# Substitutions in a minibinder against a peptidyl-prolyl cis-trans isomerase

The starting design was a 63-residue, three-helix minibinder set against a peptidyl-prolyl cis-trans isomerase from Pseudomonadota.

Target sequence: MKELPVDQGTRVTLHFALKFSDGEVIDSTFEKEPATLEIGDDNLPENFEAYLMGMKAGDRNSYEVPPEKAFGQHNPNNVQTFKRSEFSADMVLEKGVMISFADARQSELPGVVSRVEGDQVEVDFNHPLAGRTLTFEVEIIDVEPVGQSH

Starting binder: LKPKKDFLELYFKAKKMLENGEITEEEFIEIMGEKMKKIYKKSGRKYFPLFMAMLVSYFFLRR

Computed backbone of the complex, before any changes:
């Protein structure tokens, strides 16, 4: 029986985990049901999907993903300080809380409170994983061809 | 930039429902994930379903 490699036009069933470089687990499928995806379906970022290419059922790998392949470098210019008075009085503001901000064009920008000191609230608009090197653990369970174009 | 209350209000409401047993952790992740999806679309950020579910679980359930 011939095992298919992960490639364009395949549906992949896999276990994976995402961890910080110190080993702290962000999340993992290994303790629960594996995930199923089709290559190119945007379930994973392209750089993470690329690590799967060529793997076969039964393969296990662990990848160190630097920020430039993951969610980018942390840019300190994306950290902005607000006065507490700019927020509604009933908002509970503490480190780690996420708040969406509207700009003048009605776009939205998510930010995470990184520091609260007196009447100053520091908000980080970087991706929550920006600047982090990640470990991407993968075990391929099954690889199937996706349907057929006529 | 002008802070909006809607995300934080939804977060605390969903968290209270979770604590009261009115929803499961899976339902909490789904509720917050849908809100994040809307925010990402309005911000122009790319949305990756499998990673968003993991981020919601980590940052909003586990801290």
């Amino acid at each position: 029986m011939k095992e298919l490699p992960v490639d364009q036009g395949t549906r992949v069933t896999l276990h994976f985990a995402l961890k910080f470089s110190d080993g702290e687990v962000i999340d993992s499928t290994f303790e629960k049901e594996p995930a199923t995806l089709e290559i190119g379906d945007d379930n994973l970022p392209e750089n993470f999907e690329a690590y799967l290419m060529g793997m076969k059922a039964g393969d296990r790998n662990s990848y160190e993903v630097p920020p430039e392949k993951a969610f980018g470098q942390h840019n300190p210019n994306n950290v902005q300080t607000f006065k507490r008075s700019e927020f509604s009085a009933d908002m509970v503001l503490e480190k780690g809380v996420m708040i969406s901000f509207a700009d003048a064009r009605q776009s939205e920008l998510p930010g995470v409170v990184s520091r609260v000191e007196g009447d100053q609230v520091e908000v980080d608009f970087n991706h929550p994983l920006a600047g982090r090197t990640l470990t991407f653990e993968v075990e391929i369970i099954d690889v199937e061809p996706v349907g057929q174009s006529h | 930039l002008k802070p909006k209350k809607d995300f934080l209000e939804l977060y605390f409401k969903a968290k209270k429902m979770l604590e009261n047993g009115e929803i499961t952790e899976e339902e909490f992740i789904e509720i917050m994930g849908e809100k994040m999806k809307k925010i990402y679309k309005k911000s122009g950020r790319k949305y990756f379903p499998l990673f968003m579910a993991m981020l919601v679980s980590y940052f909003f359930l586990r801290r």

The binder's N-terminal loop formed backbone hydrogen bonds with target Ser100 and Ala102. Helix 1 lay against target Met91, Val92 and Met98, and helix 2 against Glu108 through Pro110. Helix 3 covered a hydrophobic target surface including Phe16, Leu18 and Leu44.

All structures and binding outcomes were computed with a model, not measured. Each candidate was compared with its parent, the best design at that point.

## L1M+R45E+M54L

Once L1M+R45E+M54L was introduced, predicted binding weakened, and the parent was kept. Binder Arg45 had rested on target Pro110 and hydrogen-bonded to the Phe125 backbone, whereas Glu45 found no lasting partner. Binder Met1 exchanged target Phe82 for Leu109, and Leu54 kept methionine's contacts. Losing the arginine was a plausible, though not isolated, cause.

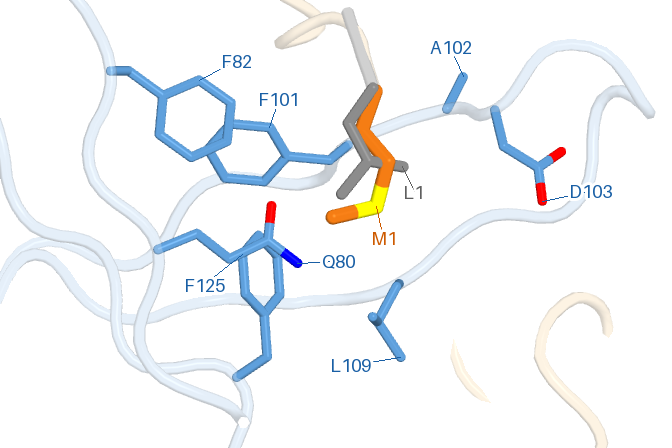
L1M beside target Phe82, Phe101 and Leu109, with the old side chain gray, the new one orange and target residues blue. Dashes in these pictures mark polar contacts in a single prediction; a bond that most other predictions lack is treated as absent in the text.

## P3Y

For P3Y, the predicted outcome was a large loss of affinity. Binder Pro3 had nestled against target Phe87 and Phe101, but the candidate could not be placed reliably and was dropped. Proline's compact ring and restricted backbone probably suited this loop better than bulky tyrosine.

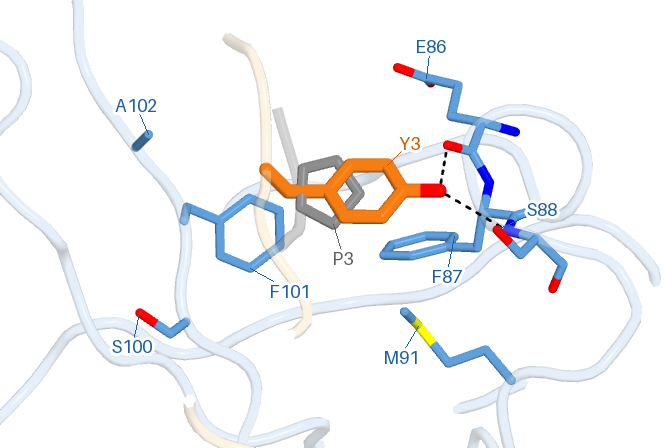
P3Y near target Phe87 and Phe101.

## F7L

With F7L in place, the binder was predicted to hold the target more tightly. In helix 1, Phe7 had touched target Met98, while Leu7 reached Ile99 as well. The branched side chain may have fitted more closely than a flat ring. This candidate became the parent.

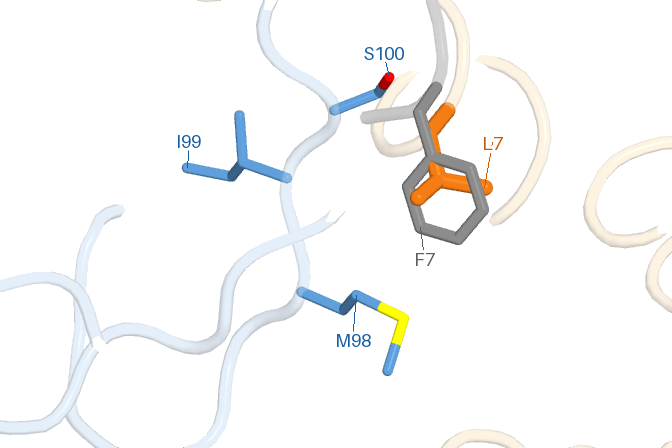
F7L beside target Met98, Ile99 and Ser100.

## K5V+I39R+F51M

Carrying K5V+I39R+F51M, the binder was expected to bind far worse than the parent, which was retained. Binder Lys5 had formed a salt bridge with target Asp90, Ile39 had met target Pro110, and Phe51 had occupied the hydrophobic surface. No dependable pose emerged to show which change mattered.

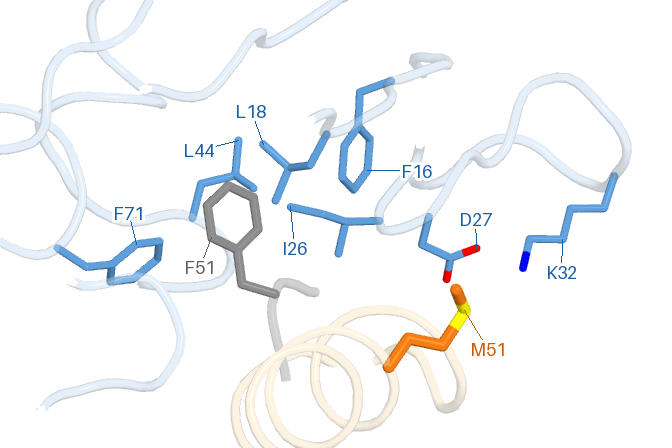
F51M laid onto the parent's pose, near target Phe16, Leu18, Leu44 and Phe71.

## K4I+I39V+R45K

Against the parent, K4I+I39V+R45K bound far worse in the model and was discarded. Its placement was uncertain. Isoleucine could not preserve the salt bridge from binder Lys4 to target Glu108, and the other substitutions shortened side chains that had reached target Pro110, so any might have contributed.

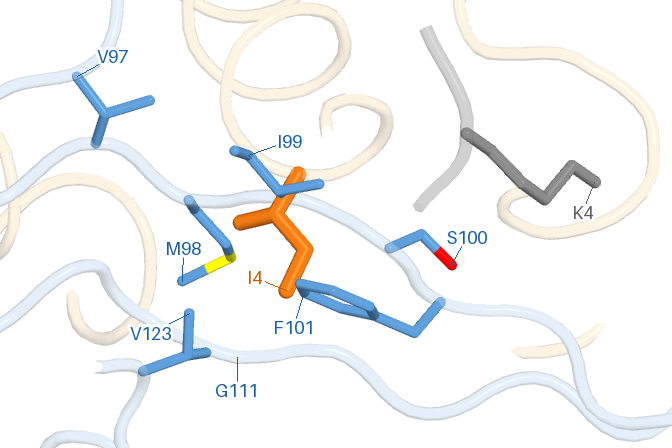
K4I laid onto the parent's pose, near target Ile99, Ser100 and Phe101.

## K2R+L8Q+F48Y

For K2R+L8Q+F48Y, the model expected binding to rise, and all three were carried forward. Binder Leu8 had leaned on target Met91 and Val97; Gln8 met Met91 and Val92 and hydrogen-bonded to the latter's backbone. Binder positions 2 and 48 kept their contacts. The new bond, impossible for a leucine side chain, was a likely but unproven contributor.

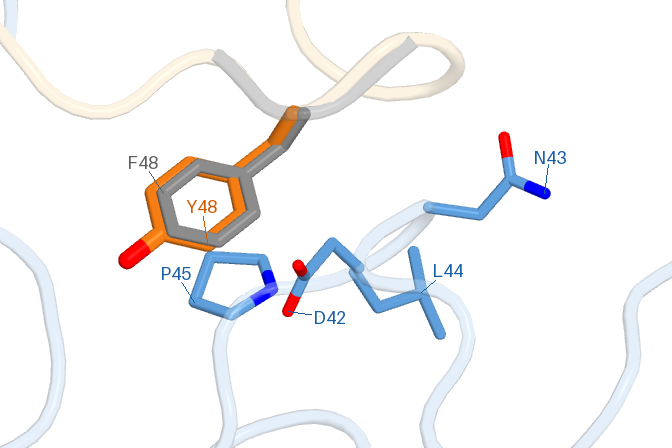
F48Y beside target Asp42, Leu44 and Pro45.

## K16R+Y40F+R63Q

Once K16R+Y40F+R63Q was introduced, predicted binding became neither appreciably tighter nor weaker, so the parent stayed. Binder position 16 remained off the interface, Phe40 preserved tyrosine's contact with target Pro110, and the replaced Arg63 had only grazed target Lys95 and Gly96.

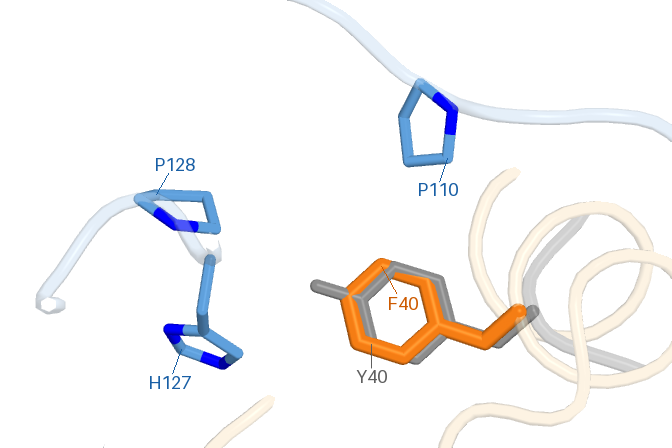
Y40F near target Pro110, His127 and Pro128.

## Y40F

For Y40F alone, the prediction was essentially unchanged affinity, and the parent was kept. Either ring on helix 2 lay against target Pro110, suggesting that the hydroxyl added little.

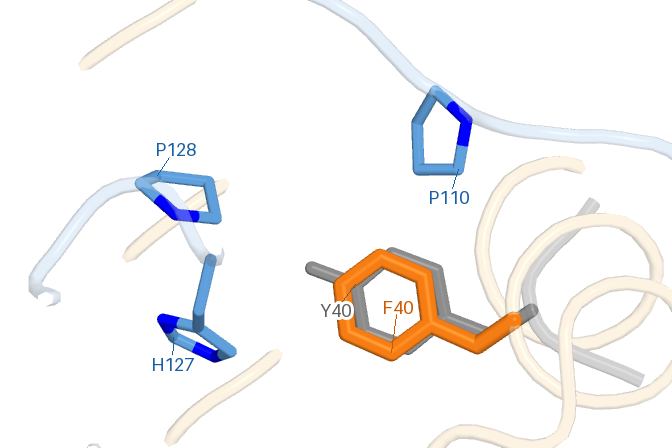
Y40F with target Pro110, His127 and Pro128.

## F12R+Y47F+M54I

With F12R+Y47F+M54I in place, the modelled binder held the target more loosely and was set aside. Binder Phe12 had covered target Val92, whereas Arg12 merely brushed Asp90. Binder Ile54 lost methionine's contacts with target Leu18 and Ser28, while position 47 stayed marginal. Reduced hydrophobic packing at position 12 or 54 could explain the decline.

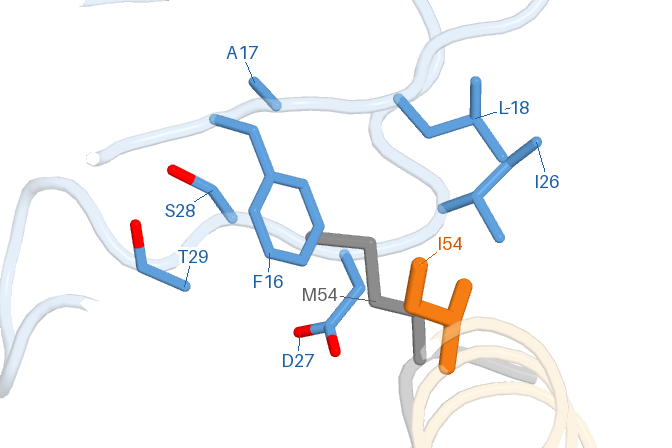
M54I among target Phe16, Leu18, Asp27 and Ser28.

## Q8H+P49L+F59S

Carrying Q8H+P49L+F59S, the binder was predicted to bind worse than the parent and was not kept. Binder His8 retained the hydrogen bond to target Val92, and Leu49 still met target Asn43. On helix 3, however, Phe59 had pressed against target Pro128, which the small, polar Ser59 scarcely reached, a possible source of the loss.

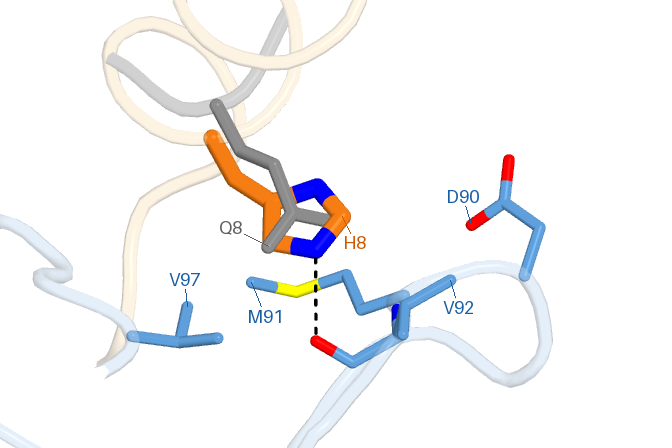
Q8H beside target Met91 and Val92.

## Y47F+L50G+F51R

Relative to the parent, Y47F+L50G+F51R was computed to bind far worse and was rejected. Binder Gly50 gave up leucine's packing against target Phe16, Ala35 and Leu44 and its backbone bond to Asn43. Binder Arg51 kept only target Leu44 and Pro45, and position 47 had been peripheral. Uncovering a hydrophobic surface while bringing a charge to it was probably costly.

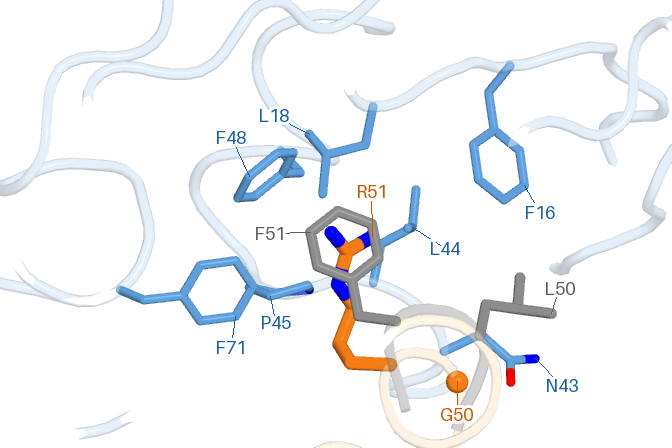
F51R and L50G near target Phe16, Asn43, Leu44 and Pro45.

## I39R+L55F+R63L

For I39R+L55F+R63L, the model expected binding to fall sharply, and the parent remained. Binder Arg39 gained a hydrogen bond to target Ser100 and a salt bridge to Glu108, but binder positions 39, 40 and 45 all lost target Pro110. Binder position 55 shifted from target Leu129 to Met98 and Pro128, and Leu63 had no stable partner. The new polar bonds apparently could not offset the disturbed packing.

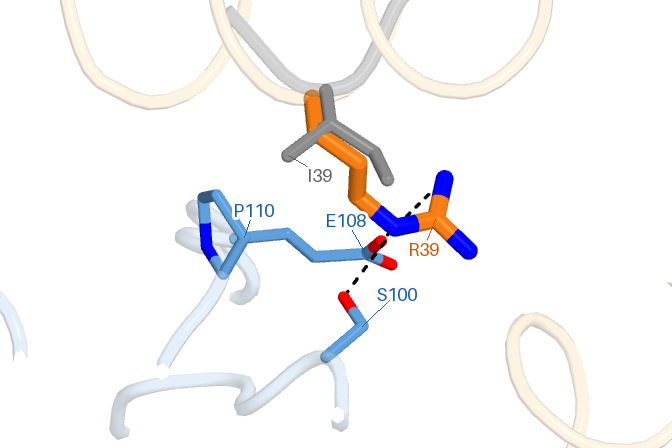
I39R beside target Ser100, Glu108 and Pro110.

## L1Y+R2K+F51I

Once L1Y+R2K+F51I was introduced, predicted binding tightened, giving a new parent. Binder Tyr1 traded target Phe82 and Phe125 for Ala102 and Leu109, while the restored Lys2 kept its backbone bond. Binder Ile51 held target Leu44, Pro45 and Phe71 but no longer reached target Phe16, Leu18 or Phe48. These contacts did not readily explain the gain.

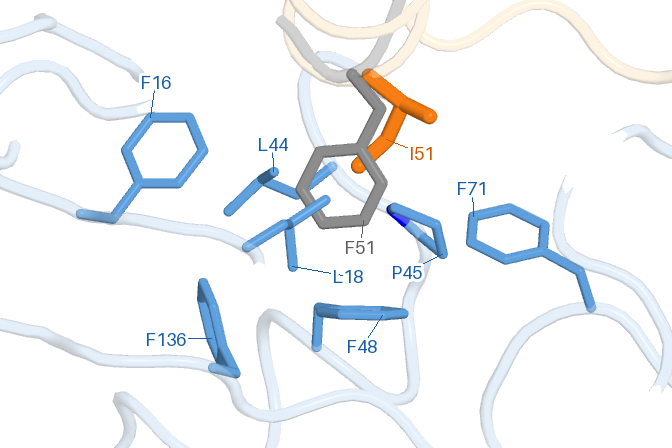
F51I among target Phe16, Leu44, Pro45 and Phe71.

## L55K+F59L+R62A

The prediction for L55K+F59L+R62A was a large loss of affinity, and the candidate was dropped. Along helix 3, Lys55 left target Leu129 for His127, Leu59 lost target Val112, and Ala62 lacked arginine's hydrogen bonds to the backbone of target Val25 and Ile26. Both nonpolar and polar losses may have counted.

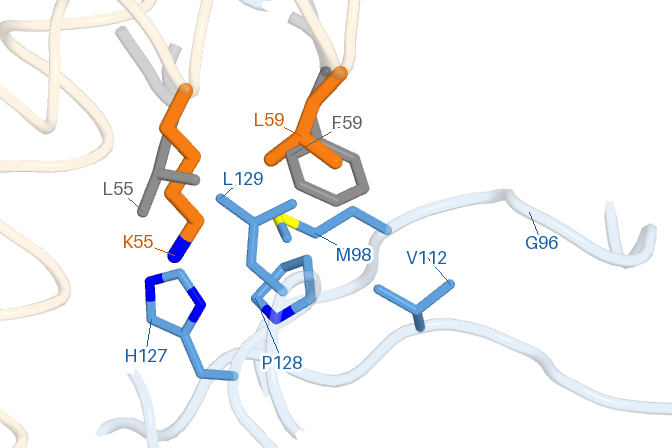
F59L and L55K near target Val112, His127, Pro128 and Leu129.

## Y1L+K4S+I51F

With Y1L+K4S+I51F in place, the binder was expected to bind more loosely, so the parent stayed. Binder Ser4 kept the backbone bond to target Ser100 but lost lysine's salt bridge to Glu108. Binder Leu1 touched only target Phe101 and Phe125, while Phe51 regained its broader contacts. Because these reversions undid part of a favorable set, serine could not be blamed alone.

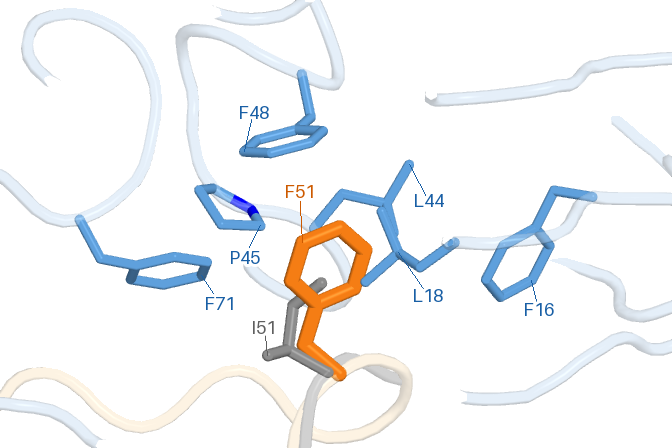
I51F among target Phe16, Leu18, Phe48 and Phe71.

## Y1L+I51F+M54A

Carrying Y1L+I51F+M54A, the binder bound worse than the parent in the model and was discarded. Binder Leu1 returned to target Phe82 and Phe125, and Phe51 spread further than isoleucine had. Binder Ala54 kept only target Asp27, losing Phe16, Leu18 and Ser28. The truncation, the reversions or both could have been responsible.

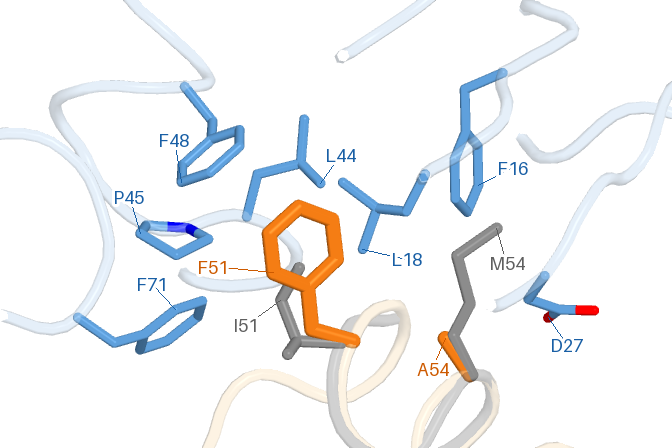
I51F and M54A near target Phe16, Leu18, Asp27 and Leu44.

## Y1K+K2A+Y48I

Compared with the parent, Y1K+K2A+Y48I was predicted to bind about equally well and was not adopted. Binder Lys1 still lay along target Phe101 and added a hydrogen bond to Gln80, while Ile48 kept target Leu44 and Pro45 but lost Asp42. Binder Ala2 preserved the bond to target Ala102, which required only backbone atoms.

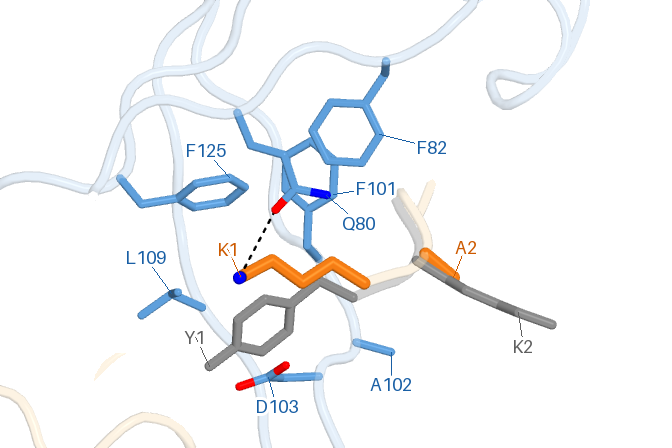
Y1K and K2A beside target Gln80, Phe101 and Ala102.

## Q8E

For Q8E, the model expected binding to hold roughly steady, and the parent was retained. Like glutamine, binder Glu8 was modelled touching target Val92 and hydrogen-bonding to its backbone, and it also met Met91. Their similar shapes may have mattered more than the difference in charge.

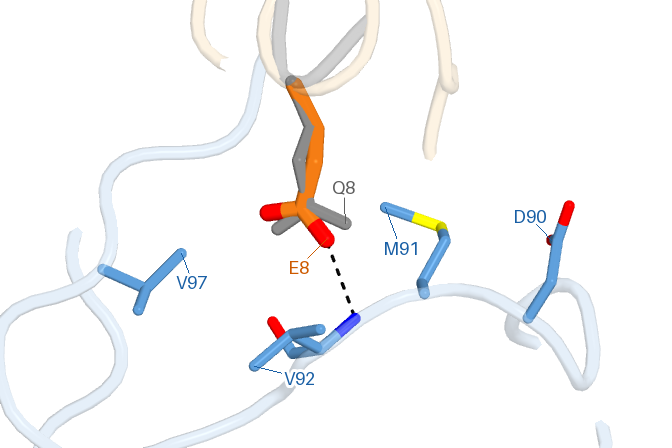
Q8E near target Asp90, Met91 and Val92.

## L1Y+F7L+L8Q+F48Y+F51I

The best design came from the L1Y+R2K+F51I candidate. It differed from the start by L1Y+F7L+L8Q+F48Y+F51I and was predicted to bind far better, with a confidently modelled interface.

Final binder: YKPKKDLQELYFKAKKMLENGEITEEEFIEIMGEKMKKIYKKSGRKYYPLIMAMLVSYFFLRR

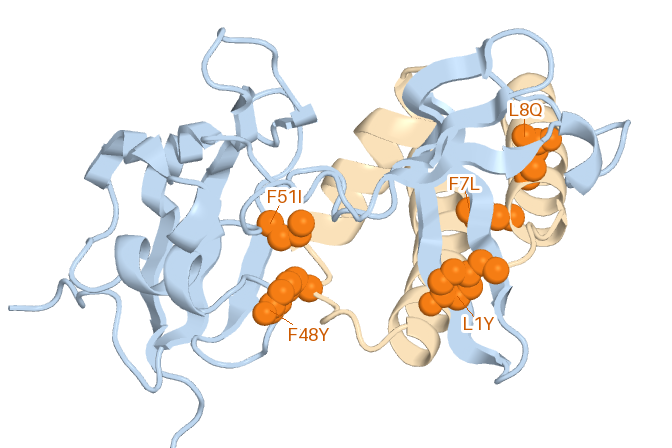
The final complex, with the target pale blue, the binder pale orange and side chains differing from the start as orange spheres.

At the binder's N-terminus, the predictions favored backbone pairing with target Ser100 and Ala102, a compact Pro3 and, less certainly, Lys4 beside target Glu108. Binder position 7 preferred leucine to phenylalanine, the only gain traced to a single substitution. Glutamine or glutamate served at position 8, and positions 1, 2 and 48 tolerated variety.

Elsewhere, the favored designs covered target Pro110 with binder Ile39, an aromatic residue at 40 and Arg45. Their helix 3 presented hydrophobic Leu50, Ile51, Met54, Leu55 and Phe59, with Arg62 bonding to the target backbone. Although drawn mostly from combined substitutions, the predictions argued against a bulky ring at binder position 3, against trading packing on target Pro110 for a salt bridge, and against small or charged residues on the hydrophobic face of helix 3.